A phenylalanine in a loop, followed by two glycines and a helix, marks this site on the target, the C-terminal part of a transcriptional regulatory protein from Desulfofundulus.

Target sequence: MARVRATLRRTVPADQQNVITFNNIEIFPAARQVKKNGRSIKLSPREYELLLLFAQNPNRVFSRDEILDHLCGQNFFGGRKTVDIYVSRLRARLADESGKPRLIKTVRGTGYIFNFDPE

Starting minibinder, 93 residues: SHHLSFPEFKRIVYAQAAKLKKVNKDNPEQNKELTKLVNEFLEKFEKGTLTKELVQKLVKLLESIYEDVKPKGKAKAAEDAIVDMLDAYEAAQ

Predicted structure:
């Protein structure tokens, strides 16, 4: 399994092979693709951007305004509640029926944190 | 192409607005406002006269509907409709 992933990374330029892996999720930034348990999952463009933001900054609290700033290019006009909606959708996409703690946690009154707890 | 044509965009926006009005049927005045704002949004988008202020007004109304239906067990349906509408807007630009 690892040898297959290493082979794919070797055949693509290094900046296109920066795979981010956590739990059963793999993010392929060059392809803008996400796999869960080895199978591609469909995310909306903003769900993908939010996941990438969190995965690149684990264990950091982001306010809703900070998340908005990252999501708001000239093409996104969502507000703070829209951030909550996208976080909710992303949580559902990442959900695992194994009963493990959620990766994206709410920090009440502050925002959201991506808790990646290596075990 | 990744671009969404205006007819396809318009169809998606109306479909998602209809889903929102269905889950928000207890608030007919808010649904009337949604209809008016969606119609103005699509008209100005097509004419190239859409302003940031109008988009923000629409988004605030969508968020208000979401907050109203969330305690009634309709959060998921509203989330899906809102995201699908906003993603269509991004794809149509």
């Amino acid at each position: 399994m690892a040898r297959v992933r290493a082979t794919l990374r070797r055949t693509v330029p290094a900046d296109q092979q920066n795979v981010i892996t956590f739990n059963n999720i793999e993010i392929f930034p060059a392809a803008r693709q996400v796999k869960k348990n080895g199978r591609s999952i469909k995310l909306s463009p903003r769900e993908y951007e939010l996941l990438l933001l969190f995965a690149q900054n684990p264990n950091r609290v982001f306010s809703r305004d900070e998340i908005l700033d990252h999501l708001c290019g000239q093409n996104f006009f969502g507000g703070r509640k829209t951030v909550d909606i996208y976080v909710s959708r992303l949580r559902a996409r990442l959900a695992d029926e194994s009963g493990k703690p959620r990766l994206i946690k709410t920090v009440r009154g502050t925002g959201y944190i991506f808790n990646f707890d290596p075990e | 192409s990744h671009h969404l044509s205006f007819p396809e965009f318009k169809r998606i926006v109306y479909a998602q607005a209809a889903k929102l009005k269905k889950v928000n049927k207890d608030n007919p005045e808010q649904n009337k406002e949604l209809t008016k704002l969606v119609n103005e949004f699509l008209e100005k988008f097509e004419k190239g006269t859409l302003t940031k202020e109008l988009v923000q007004k629409l988004v605030k109304l969508l968020e208000s509907i979401y907050e109203d239906v969330k305690p009634k067990g309709k959060a998921k349906a509203a989330e899906d409709a809102i995201v699908d509408m906003l993603d269509a807007y991004e794809a149509a630009q």

All structures and effects here come from computation, with nothing measured by experiment. Binder helix 3 runs along the target from that phenylalanine, F77, to I85. Binder helix 4 covers target I85, Y86, S88 and R89 and reaches target S44 and R46. Each mutant is made from and compared with the reference, the best design so far.

Y66W with V83T in the binder is expected to raise affinity for the target. On helix 3, the tryptophan keeps the tyrosine's contact with target I85, and its broader ring also reaches D84. On helix 4, threonine rests against target Y86 and R89 as valine did. The added aromatic surface may help, but neither change is tested alone. Both enter the reference.

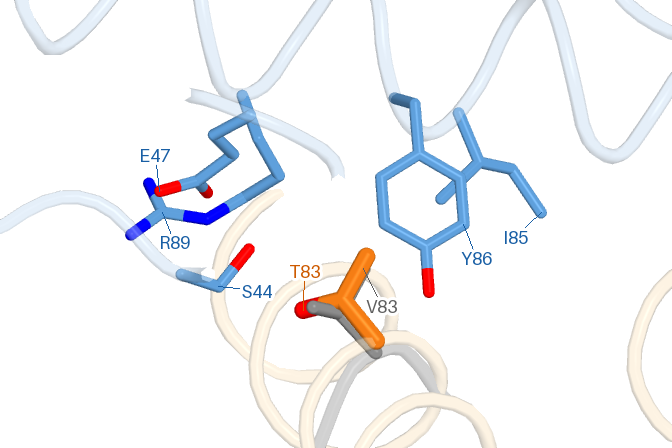
Binder V83T, with the old side chain in gray and the new in orange, near target I85, Y86 and R89 in blue. Each close-up shows one of several predicted models, with close polar atoms joined by dashes; only those that persist from model to model count as bonds in the text.

W66M with D80Q appears highly detrimental to predicted binding. In the reference, W66 lies against target D84 and I85, while D80 on helix 4 forms a salt bridge with target R89. The mutant cannot be placed reliably on the target, so whether the lost ring or the lost charge matters more stays open.

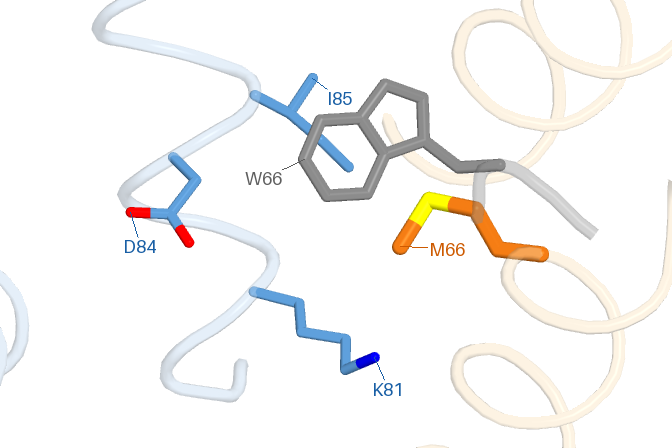
Binder W66M beside target K81, D84 and I85.

The V59A mutation compromises computed affinity for the target. V59 on helix 3 only grazes target F77, G78, G79 and T82. Alanine settles against F77 and G78, and binder L58 also meets F77, while binder D80 loses its packing against target R89. These contacts give no clear reason for the decline, though alanine may underfill the space. V59 stays.

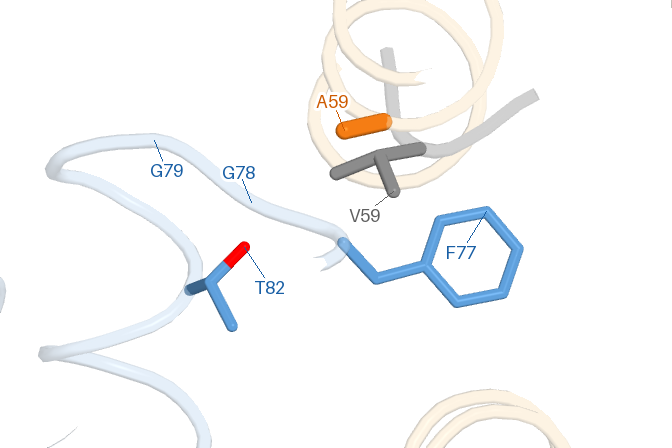
Binder V59A near target F77, G78, G79 and T82.

The modelled effect of Y89E on binding is strongly negative. Y89, near the end of binder helix 4, leans on target F77, and with glutamate there no dependable complex emerges. A charged carboxylate is probably a poor substitute for a ring next to phenylalanine.

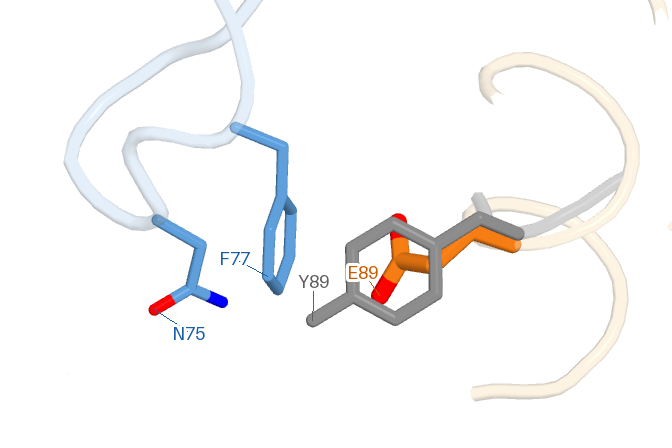
Binder Y89E with target N75 and F77.

Checked E67D with E79Q in silico; looks like a binder downgrade. E67 on helix 3 lies along target K81, and E79 on helix 4 touches target I85 and hydrogen-bonds to S88. The mutant docks differently, and neither new side chain holds a lasting contact. Shorter reach at 67, lost charge at 79, or both could be responsible.

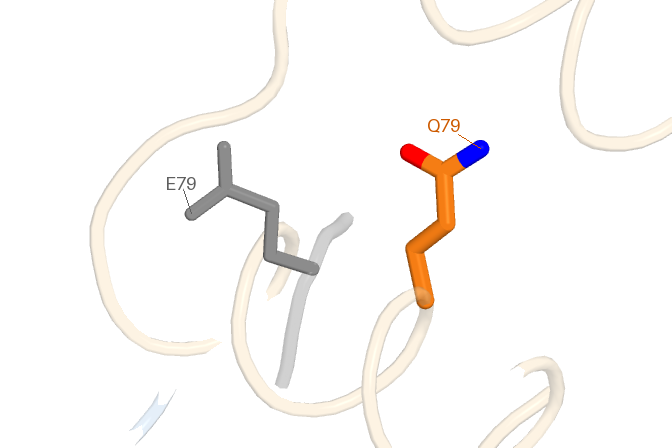
Binder E79Q, with the old binder laid onto the new pose and no target residue near enough to draw.

Y89R in the binder is expected to lower affinity for the target. Arginine still contacts target F77, as its long chain and flat guanidinium group allow. With both charged replacements falling short of tyrosine, the likely preference is for an uncharged ring, and the reference keeps Y89.

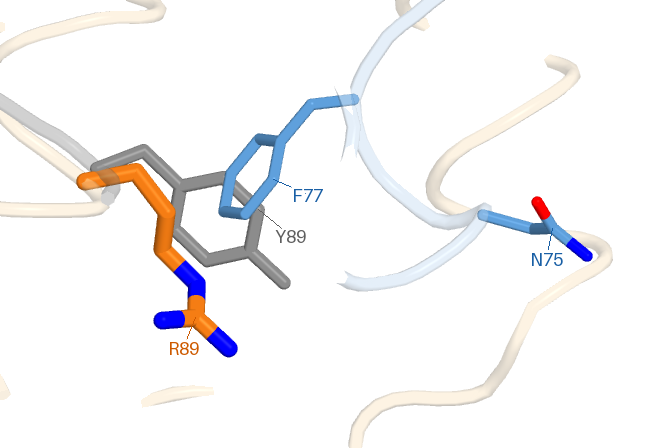
Binder Y89R with target N75 and F77.

E63D with E79D appears severely detrimental to modelled binding. E63 on helix 3 rests on target K81 and hydrogen-bonds to both the backbone and side chain of T82, while E79 bonds to target S88. Aspartate keeps each charge but is one carbon shorter. The mutant has no trustworthy placement, which suggests that reach matters at one or both positions.

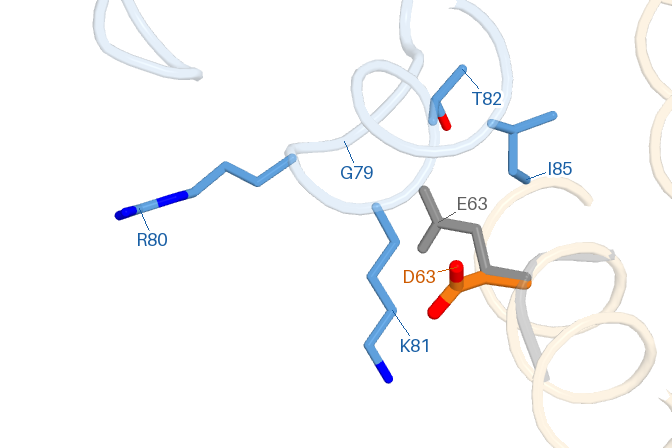
Binder E63D laid onto the reference pose, near target G79, K81 and T82.

The E63D and D87N mutations together sharply compromise predicted affinity. D87 on helix 4 hydrogen-bonds to target S44 and Y86, and a neutral amide is generally a weaker acceptor for such hydroxyls. Binder E63, the partner of target T82, is shortened too. No convincing complex forms in the model, and the two effects cannot be separated.

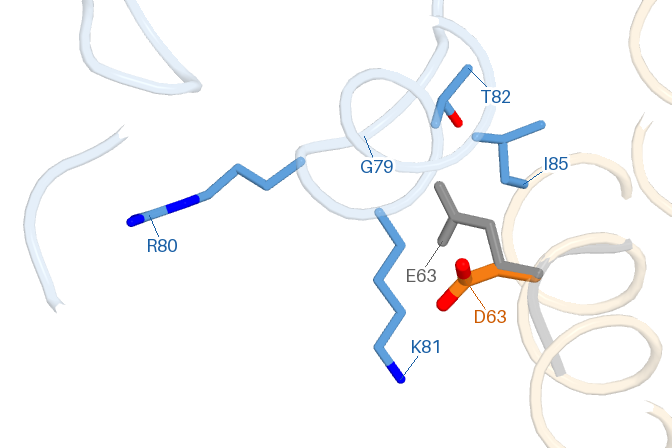
Binder E63D superposed on the reference pose, with target R80, K81 and T82.

The computed effect of L86E on binding is strongly negative. L86 on helix 4 only brushes target R46, T82 and Y86. Glutamate makes a salt bridge to R46, a hydrogen bond to Y86 and a contact with F77, although binder D80 stops packing against target R89. The contacts do not explain so large a drop. Possibly, stripping water from the carboxylate costs more than its new bonds repay.

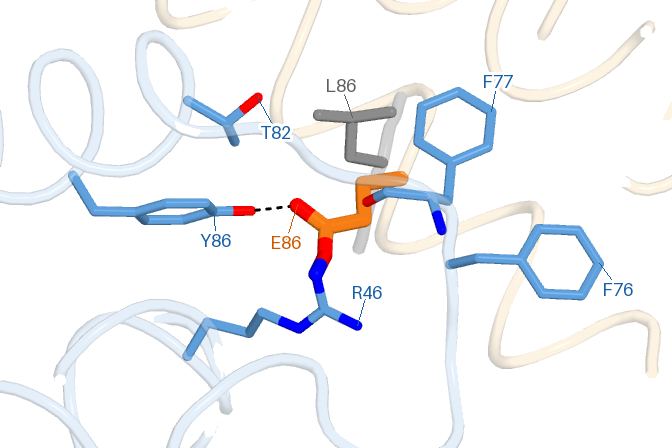
Binder L86E among target R46, F77, T82 and Y86.

Checked E63D with L86A in silico; looks like a major binder downgrade. The mutant shortens the acid that bonds to target T82 and trims the leucine lying near target R46 and Y86. It yields no reliable pose to inspect. E63D is a recurring suspect, but a gap left at binder position 86 could contribute.

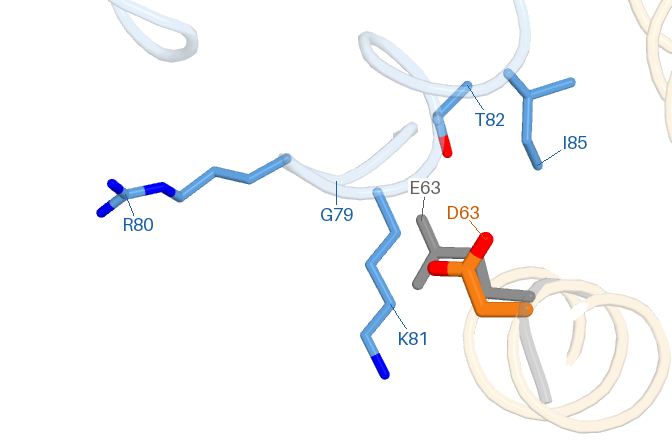
Binder E63D placed on the reference pose, beside target K81, T82 and I85.

V55K with D80I in the binder is expected to raise affinity for the target. On helix 3, lysine keeps valine's contact with target F77, presumably through its hydrocarbon stem, and F41 from binder helix 2 now joins it. Isoleucine gives up the salt bridge to target R89 but still lies against that arginine. The bridge is thus dispensable in this pairing, though either change may supply the gain. Both are carried forward.

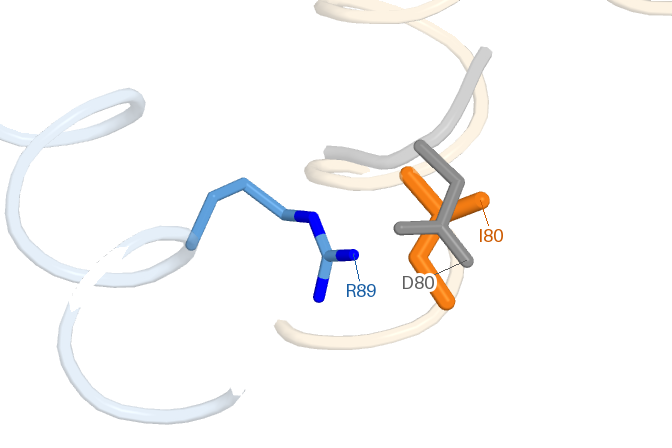
Binder D80I next to target R89.

E90D appears beneficial to predicted binding. At the end of helix 4, the shorter acid retains the salt bridge to target R46 and drops a contact with P45, while binder D87 now nestles against target Y86. Aspartate may hold the same charge pair with less flexibility to lose on binding. This mutant becomes the reference.

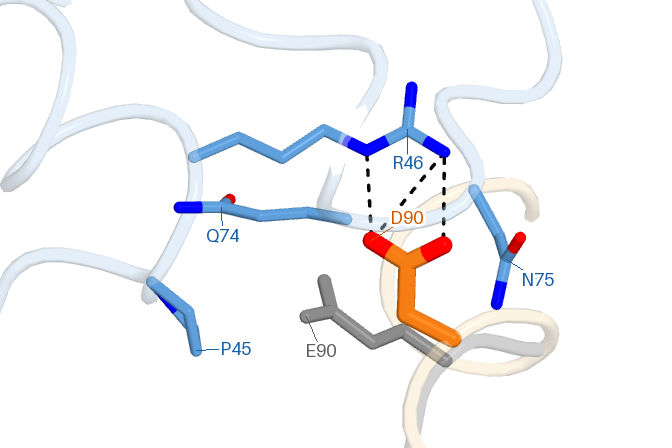
Binder E90D near target P45, R46, Q74 and N75.

The E63D and E67G mutations greatly compromise computed affinity. Both glutamates lie against target K81, with E67 forming a salt bridge to it and E63 bonding to target T82. The mutant finds no well-defined position on the target. Besides the shortening at 63, glycine removes a charge partner and may loosen helix 3.

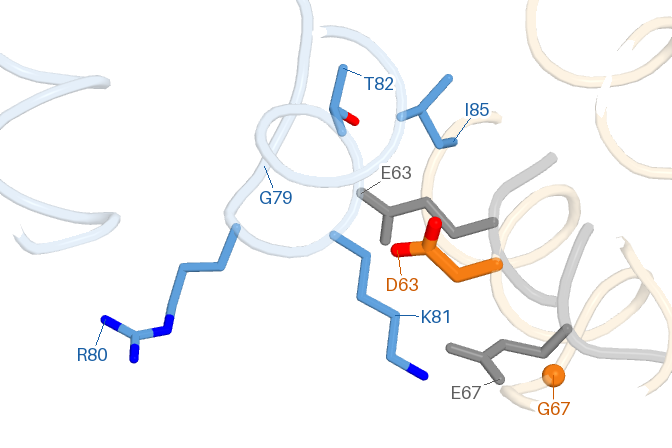
Binder E63D and E67G laid onto the reference pose, near target K81, T82 and I85.

The predicted effect of V59W on binding is strongly negative. Valine sits against target F77 and G78, whereas tryptophan lies on G78 and G79 and the binder shifts. Binder L58 and L62 gain contact with target F77, but E63 loses its bonds to target T82 and W66 leaves target D84. Taken with V59A, this suggests a space sized for valine.

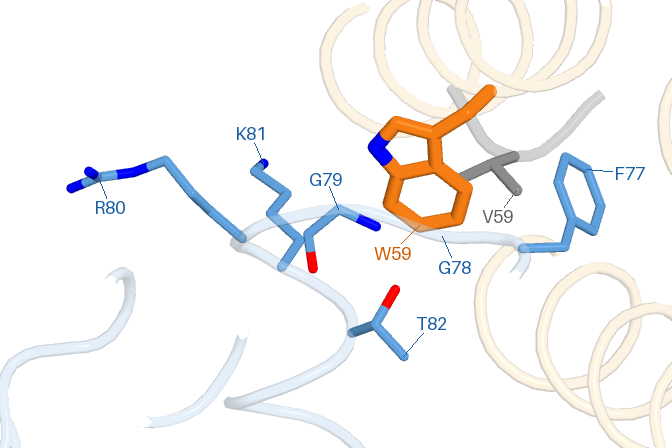
Binder V59W along target F77 through T82.

Checked K55N with W66F in silico; looks like a binder downgrade. Asparagine stays on target F77 and bonds to the backbone of N75, and binder Q56 adds bonds to the same loop. Phenylalanine keeps target I85 but misses D84, and binder I80 loses target R89. The extra hydrogen bonds seem not to offset the lost packing, though neither change is isolated.

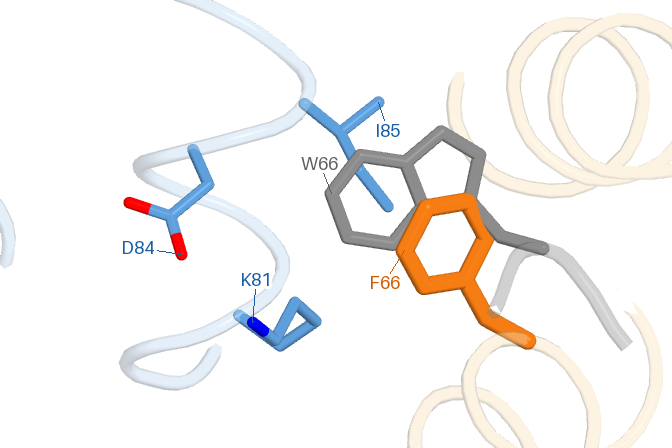
Binder W66F beside target K81, D84 and I85.

E79I with L86Y in the binder is expected to lower affinity for the target substantially. In the reference, E79 lies across target I85 and R89 and bonds to S88, while L86 touches target F77. Isoleucine cannot make that side-chain bond, and tyrosine may crowd the loop. Without a credible model of the complex, both explanations are tentative.

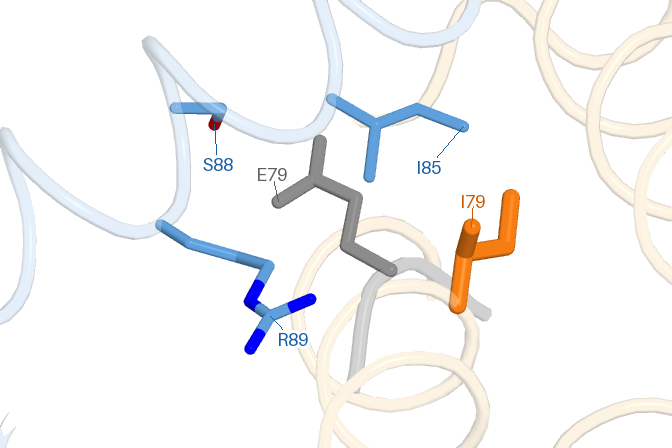
Binder E79I with target I85, S88 and R89.

D84S with L86Y appears detrimental to computed binding. Binder D84 on helix 4 only skims target R89, and serine has no stable contact. Tyrosine extends from target F77 to G78 and T82, and the pose shifts. Binder E63 trades its bonds to target T82 for one to the R80 backbone, and W66 exchanges target D84 for K81. As with V59W, added bulk near the loop plausibly displaces helix 3.

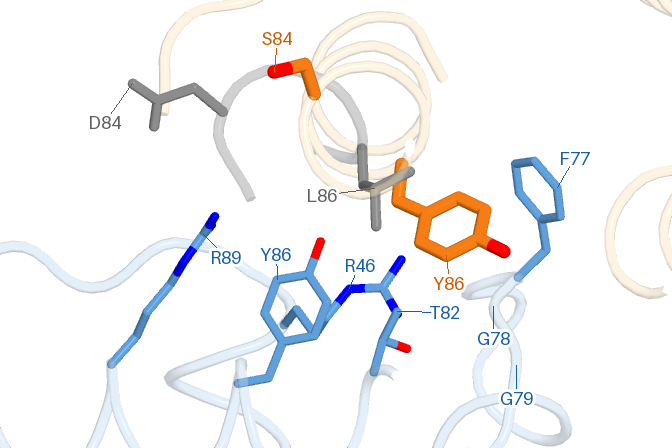
Binder L86Y and D84S with target F77, G78, T82 and R89.

The I80S and D90M mutations compromise predicted affinity for the target. Serine scarcely reaches target R89, where isoleucine made a steady contact. Methionine touches target R46, N75 and F76 but cannot form aspartate's salt bridge with R46. Either loss could account for the result, even though binder D87 is no longer close to the like charge of target E47. The reference stands.

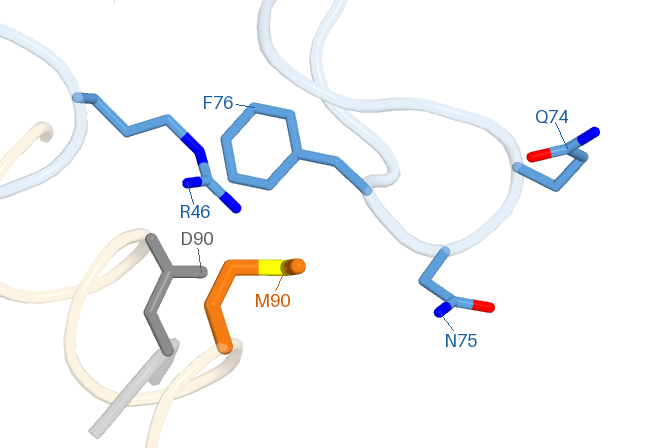
Binder D90M near target R46, Q74, N75 and F76.

The best design carries V55K, Y66W, D80I, V83T and E90D, and is predicted to bind far better than the start: SHHLSFPEFKRIVYAQAAKLKKVNKDNPEQNKELTKLVNEFLEKFEKGTLTKELKQKLVKLLESIWEDVKPKGKAKAAEIAITDMLDAYDAAQ

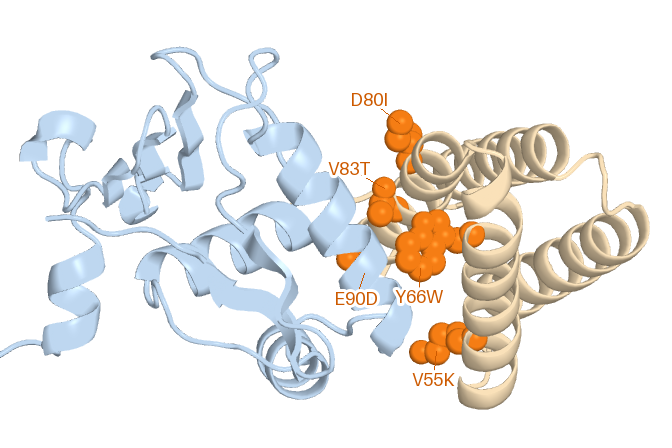
The whole final complex, with the target in pale blue, the binder in pale orange and the side chains that differ from the start as orange spheres.

The predictions favor a binder that surrounds target F77 with nonpolar surface, here from F41, V59, L86, Y89 and probably the stem of K55. Single changes support valine at 59, leucine over glutamate at 86, and tyrosine over charged residues at 89. Along the target helix, the predictions favor full-length glutamates: binder E63 for target T82, E67 for target K81 and E79 for target S88. The best model also has a broad ring at binder 66 over target D84 and I85, I82 against target I85, I80 against target R89, and T83 bonding to target Y86 and R89. The evidence along this helix comes from paired changes, and binder I82 is never varied.

At the edge of the site, the predictions favor short acids, with binder D90 pairing with target R46 and, less certainly, D87 bonding to target S44 and Y86. They disfavor designs that shorten E63, push large rings into binder positions 59 or 86, or put charge at 86 or 89. Added contacts alone are a poor guide, since several mutants gain hydrogen bonds and are still expected to bind more weakly.